Scientist: An exposed phenylalanine, with a proline beside it, marks this site on the Ig-like V-type domain of zebrafish Nectin 1b. The binder is a nanobody, and both chains are numbered sequentially, without an antibody scheme.

The target is: GDTVELKCLFINGKPPVKISQVTWQKLINGTKQNVAIANPALGVSVLTPFKDRVSFKHPAVRQRTPSSLEDTTIVFSSLRLSDEAAYICEYTTFPAGNRENMVNLT

The starting nanobody is: QLQLVESGGGLVQAGGSMRLSCAASGSIYSYSGGWHRQAPGKQRELVAAIDGDDKYYDDSVKGRFTISRDNTKNTVYLQMNSLKVEDTAVYYCARKVYTDRSGYDYWGQGTQVTVSS

Modelled complex:
């Protein structure tokens, strides 16, 4: 199809942690290419060459709160064969740490 | 290209005060910052961190150290009061910064803080 969702959900633990940033990345030959970023202090950004084709599914991501980053599912609207890859959503947490989920687009 | 420059370290008597600064140059996509320290023969430990309005302090420095930032100067500060000999260490600033090409942790060179009795 022309449209696909790449889901990323952060399941908080005990004690809960603050999500400082979510970064979506595409893996290309072992190298990471940034796709989209959500950061409460900096806002939401979709990077070239994805700028016109990728968006965050939930408008809440733009609310600039850490809790709005628990679901940062992205949507590809105009798929290309070159989009087939593994994608990583990386959660940067406070005061330290990160977590990653990998999602394949096939 | 991001560079972090620490300043403000040196020699101080116990009970004294000192302020460390960590200035950043270049583009910044993340506002989190932190201070770590490493005493001789010990592992590097997180002392304080800031992200937005949220602050973290190690129990050994709570009430004595204050982390802050000035976004107009791209600088994170660590105010250290009531210093103890045990605070002697090399202090490193660290920041997580994202650019169009990459996102990774940056570390400064370190600044020596020596507290004499």
């Amino acid at each position: 199809g022309d449209t696909v969702e790449l889901k990323c959900l952060f399941i908080n633990g005990k004690p809960p942690v603050k999500i400082s940033q979510v970064t979506w990345q595409k893996l290309i030959n072992g190298t990471k290419q940034n796709v989209a970023i959500a950061n409460p202090a900096l806002g939401v950004s979709v990077l070239t060459p994805f700028k016109d084709r990728v968006s965050f599914k939930h408008p809440a991501v733009r609310q600039r709160t850490p809790s709005s980053l628990e679901d940062t599912t992205i949507v590809f609207s105009s798929l290309r064969l070159s989009d087939e890859a593994a994608y990583i959503c990386e959660y940067t947490t406070f005061p330290a740490g990160n977590r990653e989920n990998m999602v394949n687009l096939t | 290209q991001l560079q972090l420059v620490e300043s403000g370290g040196g020699l101080v008597q116990a009970g004294g005060s000192m302020r460390l600064s960590c200035a950043a140059s270049g583009s910044i996509y993340s506002y989190s910052g932190g201070w770590h320290r490493q005493a001789p023969g010990k592992q590097r430990e997180l002392v304080a961190a800031i992200d937005g309005d949220d602050k973290y302090y190690d129990d050994s420095v709570k009430g004595r150290f204050t982390i802050s930032r000035d976004n107009t100067k791209n600088t994170v500060y660590l105010q250290m009061n009531s210093l103890k000999v045990e605070d002697t260490a090399v202090y490193y600033c660290a920041r997580k910064v994202y650019t169009d090409r990459s996102g990774y942790d940056y570390w400064g060179q370190g600044t020596q803080v020596t507290v004499s009795s």

Colleague: Every structure and binding effect here comes from computed models of the complex, not from measurement. That pair is target Phe94 and Pro95, and the nanobody's CDR2 lies against it. Each mutant is compared with the parent, meaning the best design so far.

Scientist: What does Y29L in CDR1 do?

Colleague: It performs on a par with the parent in silico. Binder Tyr29 rests on target Leu42, while leucine finds no lasting partner, so that contact seems dispensable. The parent stays.

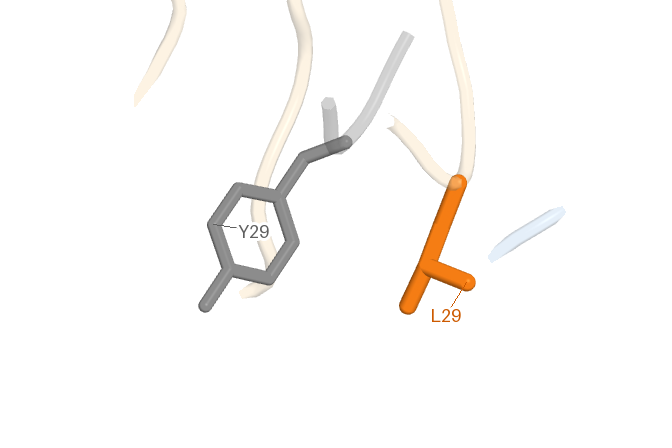
Y29L, with the old binder overlaid on the new pose, the old side chain gray and the new orange; target residues, blue in other close-ups, are too distant to appear. Only one of the repeated predictions is pictured each time, with dashes for its possible hydrogen bonds; the discussion ignores those that don't recur across predictions.

Scientist: And Y56T in CDR2?

Colleague: It is predicted to diminish binding. Binder Tyr56 lies against target Phe94 and Pro95, and with threonine the complex cannot be modelled reliably. A short side chain probably cannot cover those rings.

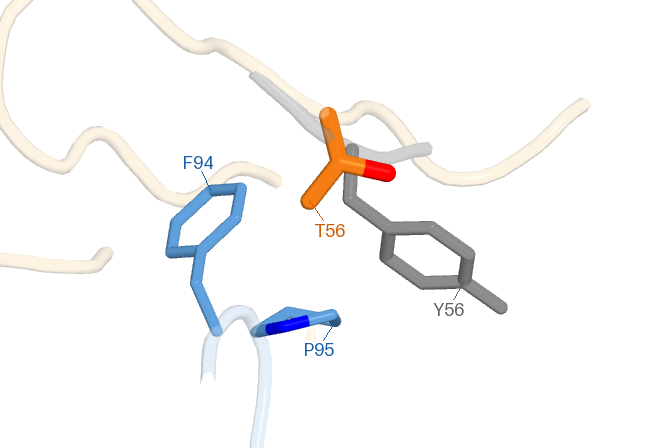
Y56T beside target Phe94 and Pro95.

Scientist: What about G103Y in CDR3?

Colleague: This mutant outperforms the parent in silico and replaces it. The glycine only grazes target Asn34, whereas tyrosine leans on target Glu90 and hydrogen-bonds to it. The pose also shifts, and binder Tyr98 gains contact with target Thr92, so the benefit may extend beyond the new ring.

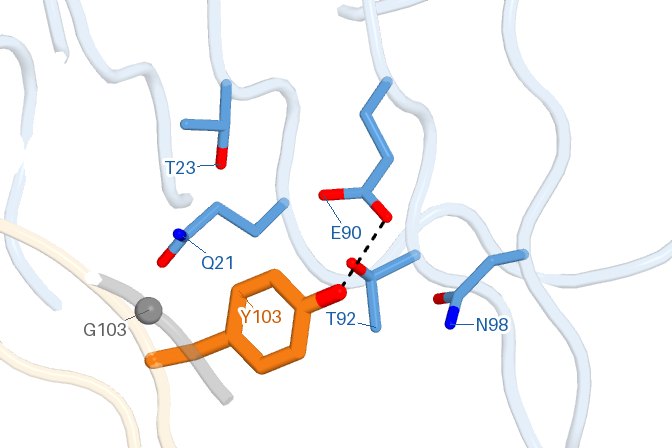
G103Y with target Glu90, Thr92 and Asn98.

Scientist: How does I50R+Y56H in CDR2 fare?

Colleague: It underperforms badly in silico. Position 50 skims target Phe94 either way, and histidine keeps the tyrosine's contacts with Phe94 and Pro95. The contacts don't explain the drop, and neither change can be singled out.

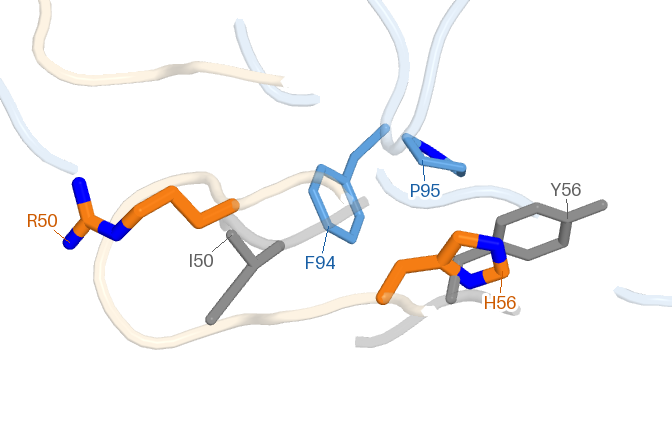
I50R+Y56H near target Phe94 and Pro95.

Scientist: And S32N in CDR1?

Colleague: It is predicted to diminish binding sharply. The serine's faint contact with target Phe94 disappears. Elsewhere, binder Tyr98 reaches target Asn39, but binder Tyr103 no longer rests on target Glu90. The larger side chain may disturb how CDR3 sits.

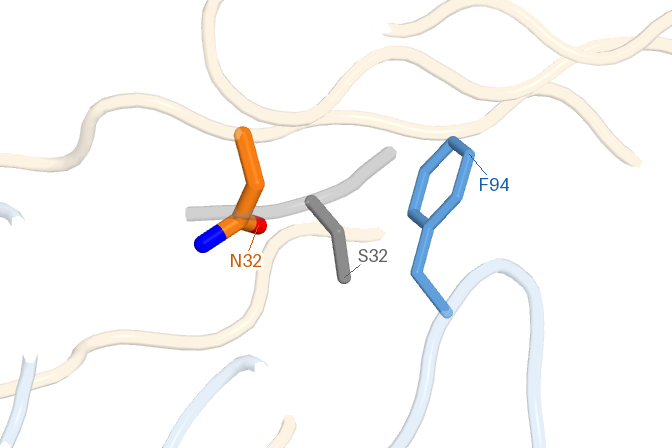
S32N next to target Phe94.

Scientist: What happens with D51L in CDR2?

Colleague: The mutant underperforms by a wide margin in silico. Binder Asp51 forms a salt bridge with target Lys18, hydrogen-bonds to Ser20 and touches Phe94. Leucine can make neither polar interaction, and no dependable pose emerges.

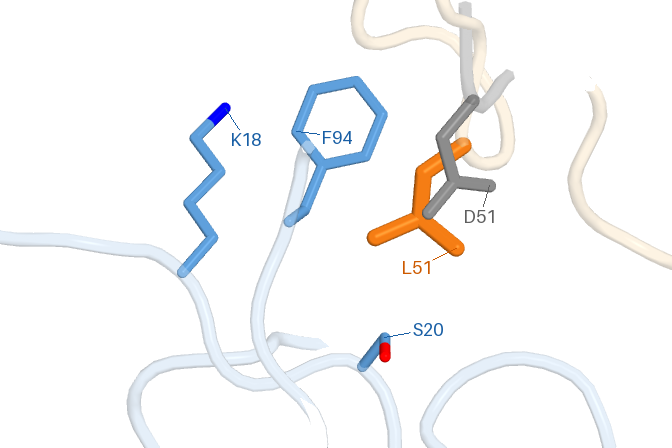
D51L with target Lys18, Ser20 and Phe94.

Scientist: And a polar residue there, D51T?

Colleague: That too is predicted to diminish binding greatly, leaving the nanobody's placement uncertain. Threonine has a hydroxyl but no charge to pair with target Lys18, and its branched shape may also fit poorly.

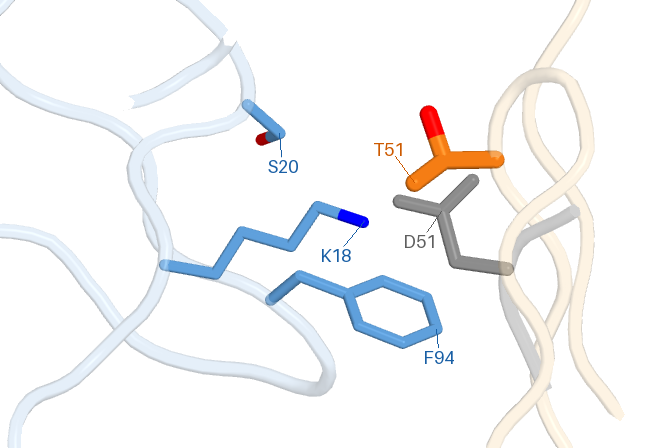
D51T with target Lys18, Ser20 and Phe94.

Scientist: What does Y98G in CDR3 do?

Colleague: It underperforms severely in silico. Binder Tyr98 spans target Ser20, Gln21 and Thr92, and the glycine mutant has no convincing docked position. Removing the ring presumably leaves a gap over those strands.

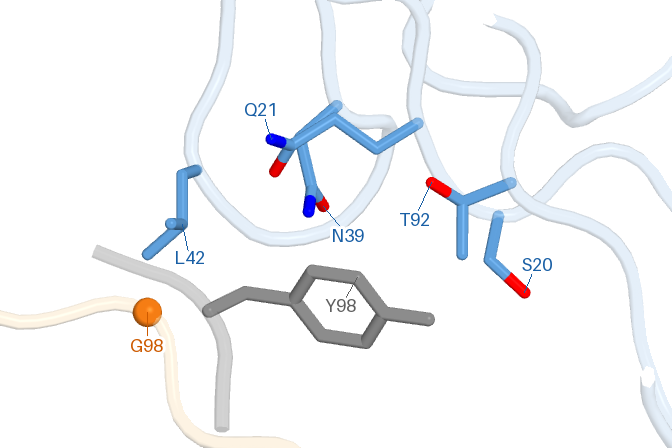
Y98G, overlaid on the parent's pose, with target Ser20, Gln21 and Thr92.

Scientist: How about K96W, also in CDR3?

Colleague: Predicted binding is greatly diminished. Binder Lys96, salt-bridged to target Glu90 in the starting design, lies against target Thr92 in this parent. Tryptophan gives no trustworthy pose, perhaps because it cannot fit where a slender chain does.

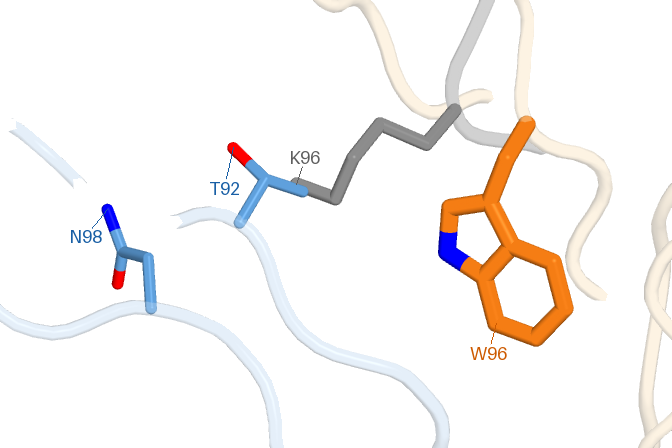
K96W near target Thr92 and Asn98.

Scientist: And reversing the charge with K96E?

Colleague: It also underperforms heavily in silico, with no reliable pose to preserve the Thr92 contact. Glutamate is not bulky, so repulsion from target Glu90 is a plausible cause.

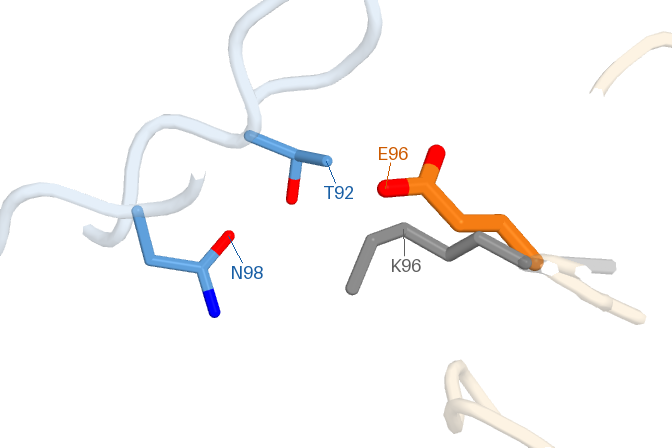
K96E near target Thr92 and Asn98.

Scientist: What about D100L, further along CDR3?

Colleague: It is predicted to boost binding greatly, and the mutant becomes the parent. The aspartate offers only a backbone hydrogen bond to target Ser45. Leucine keeps that bond and nestles against target Leu42, Val44 and Ser45, a largely nonpolar patch that likely suits it better than a charge. Binder Ser102 also gains a backbone hydrogen bond to target Gln21.

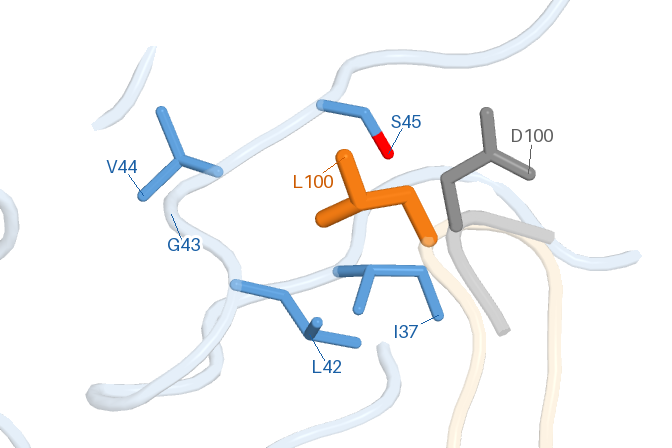
D100L with target Leu42, Val44 and Ser45.

Scientist: How does Y98N fare on that parent?

Colleague: It underperforms drastically in silico. The tyrosine's contacts with target Ser20, Gln21 and Thr92 give way to an uncertain pose. Like glycine, asparagine seems too small to replace the ring.

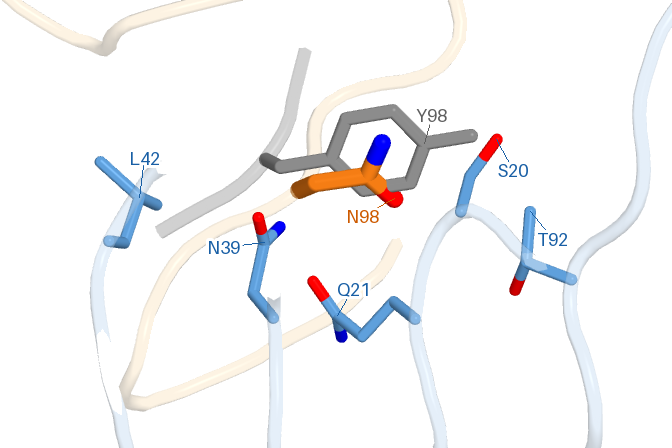
Y98N with target Ser20, Gln21 and Thr92.

Scientist: And K96S?

Colleague: That change is predicted to diminish binding. Serine loses the lysine's contact with target Thr92 and makes no stable substitute. Taken with tryptophan and glutamate, it suggests a preference for a long, flexible, positive side chain.

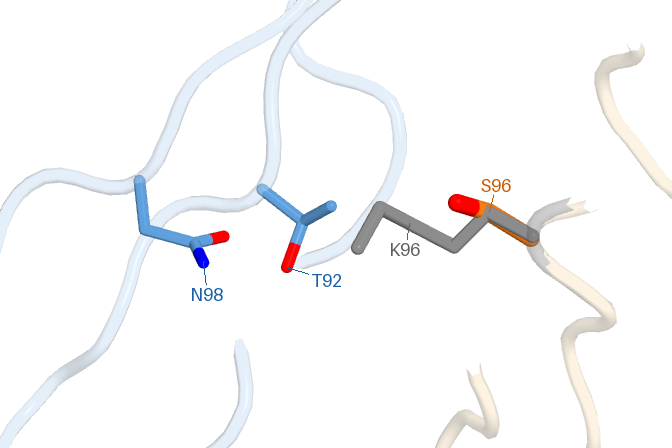
K96S near target Thr92 and Asn98.

Scientist: What does S32G+Y103K do?

Colleague: The pair underperforms in silico. Binder Lys103 trades the tyrosine's hydrogen bond and packing at target Glu90 for a salt bridge, and touches Thr92. Glycine loses the contact binder Ser32 makes with target Phe94 in this parent. Binder Ser30 also leaves target Leu42, while binder Leu100 gains target Gly43. Either change could be responsible.

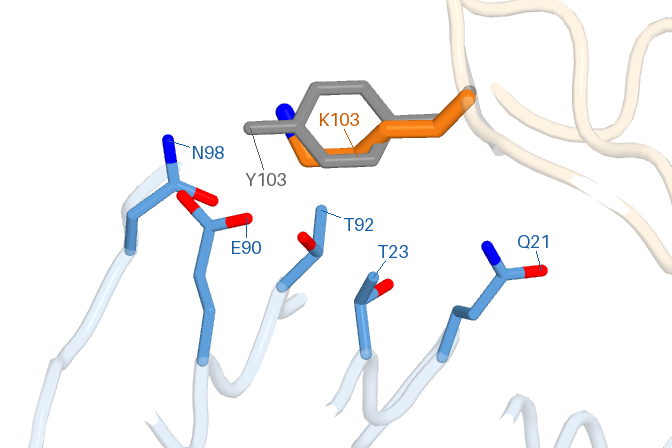
Y103K with target Glu90, Thr92 and Asn98.

Scientist: And A49W+L100F, in CDR2 and CDR3?

Colleague: Together they are predicted to diminish binding steeply. Tryptophan still meets target Phe94 and Pro95, as alanine does, and phenylalanine keeps target Leu42 and Ser45 but loses Val44. Binder Leu46, in the framework, loses target Pro95, binder Tyr98 loses target Ser20, and binder Ser102 loses its bond to target Gln21. Added bulk at either position may pry the surfaces apart.

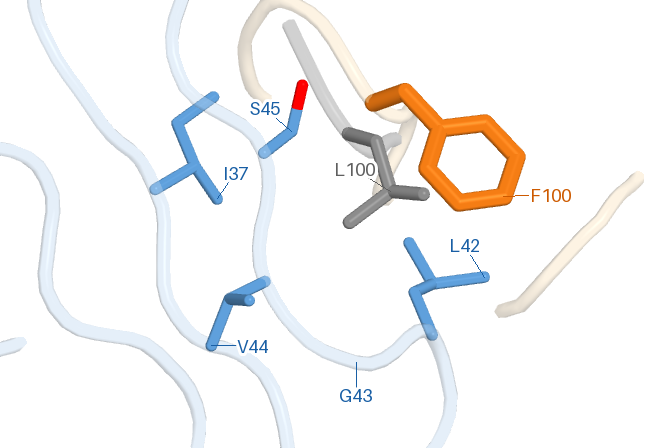
L100F with target Leu42, Val44 and Ser45.

Scientist: How about Y56N+S102L?

Colleague: In silico, it underperforms by a long way. Asparagine retains the tyrosine's partners, target Phe94 and Pro95, but leucine loses the serine's backbone bond and only brushes target Gln21 and Ile37. The bond from binder Leu100 to target Ser45 goes too. A displaced CDR3 and the missing ring could both contribute.

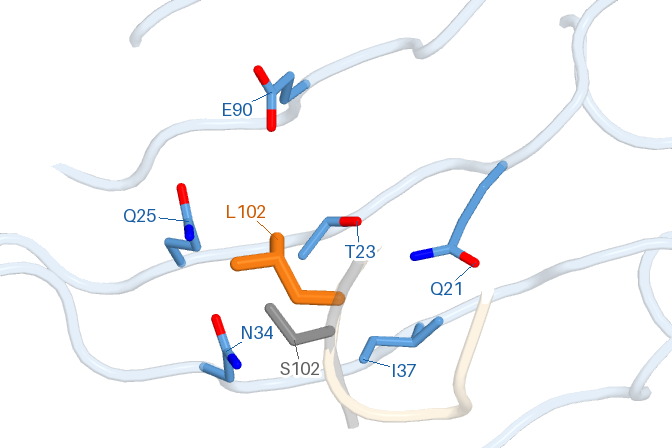
S102L near target Gln21, Asn34 and Ile37.

Scientist: What happens with Y98T+Y103A?

Colleague: Predicted binding is sharply diminished. Threonine keeps target Gln21 and hydrogen-bonds to Asn39, but gives up Ser20 and Thr92. Alanine loses target Glu90 and scarcely reaches Gln21 and Thr92, and binder Leu100 again loses its backbone bond. The new hydrogen bond apparently cannot make up for the lost aromatic surface.

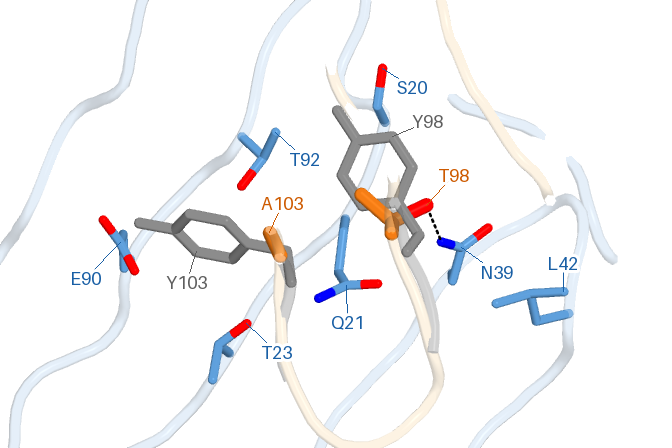
Y98T+Y103A with target Gln21, Asn39, Glu90 and Thr92.

Scientist: And D51S?

Colleague: Predicted binding is essentially unchanged, so the parent stays. Serine keeps the contact with target Phe94 but loses the salt bridge to Lys18, which therefore seems dispensable here. Leucine and threonine may have suffered more from shape than from lost charge, although their parent was different.

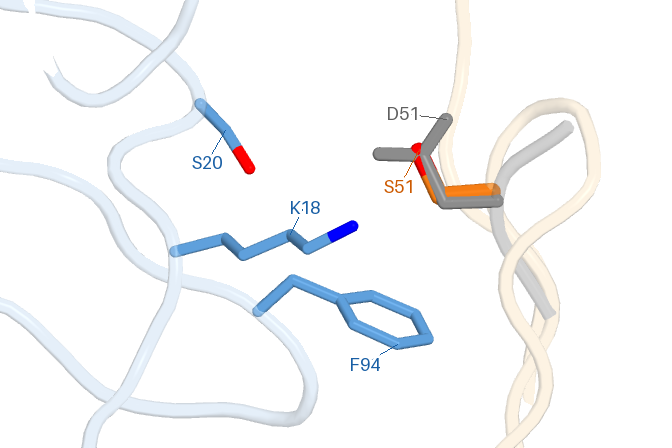
D51S with target Lys18, Ser20 and Phe94.

Scientist: What about S30T+D51E, in CDR1 and CDR2?

Colleague: This mutant outperforms the parent in silico, and both changes are kept. Threonine rests on target Leu42 just as serine does. Glutamate keeps the aspartate's contacts with target Lys18 and Phe94, and adds a hydrogen bond to Ser20 that this parent lacks. Its longer reach may help, but neither change appears alone, so the credit cannot be divided.

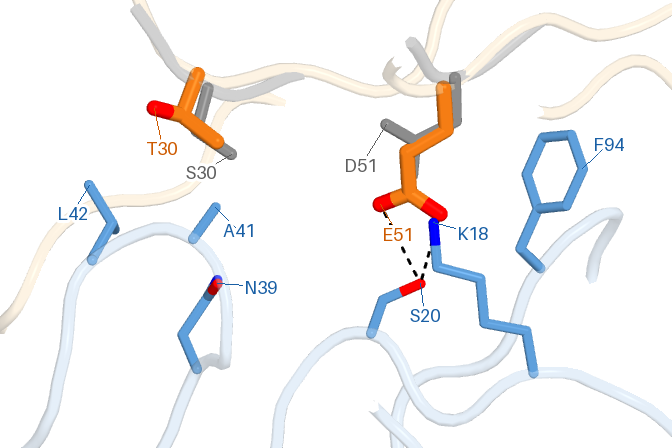
S30T+D51E with target Lys18, Ser20, Leu42 and Phe94.

Scientist: Which design ranks highest overall?

Colleague: The one with S30T+D51E+D100L+G103Y. It far outperforms the starting nanobody in silico, and its interface is modelled with confidence.

Its sequence is: QLQLVESGGGLVQAGGSMRLSCAASGSIYTYSGGWHRQAPGKQRELVAAIEGDDKYYDDSVKGRFTISRDNTKNTVYLQMNSLKVEDTAVYYCARKVYTLRSYYDYWGQGTQVTVSS

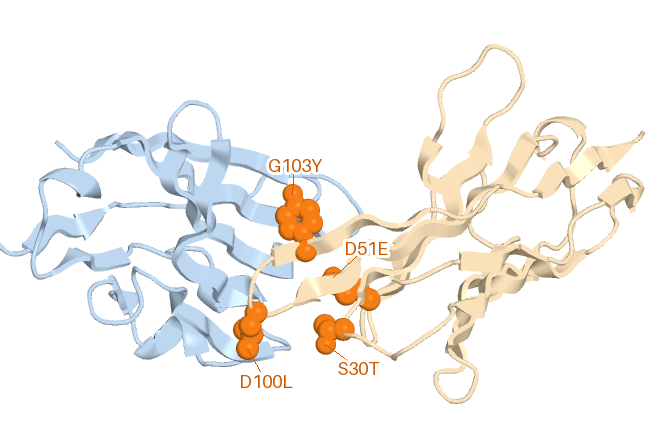
The whole final complex, with the target pale blue, the binder pale orange and side chains that differ from the start as orange spheres.

Scientist: So what does this target want from a binder?

Colleague: The predictions favor a CDR3 that covers the target's strands closely. That means leucine at binder position 100 for target Leu42 and Val44, tyrosine at 103 for target Glu90 and Asn98, tyrosine at 98 across target Ser20, Gln21 and Thr92, and lysine at 96 beside Thr92. Backbone hydrogen bonds from binder positions 100 to 102 reach target Ser45, Asn34 and Gln21.

In CDR2, they favor tyrosine at 56 against target Phe94 and Pro95. Position 51, facing target Lys18 and Ser20, does best as glutamate in combination with binder Thr30, although serine can stand in for aspartate.

They disfavor shrinking the tyrosines at 56 and 98, replacing Lys96, and placing aspartate at 100, leucine or threonine at 51, or asparagine at 32. Larger side chains at 49, 50 and 102, or an aromatic ring at 100, also call for caution, though that evidence comes only from paired changes.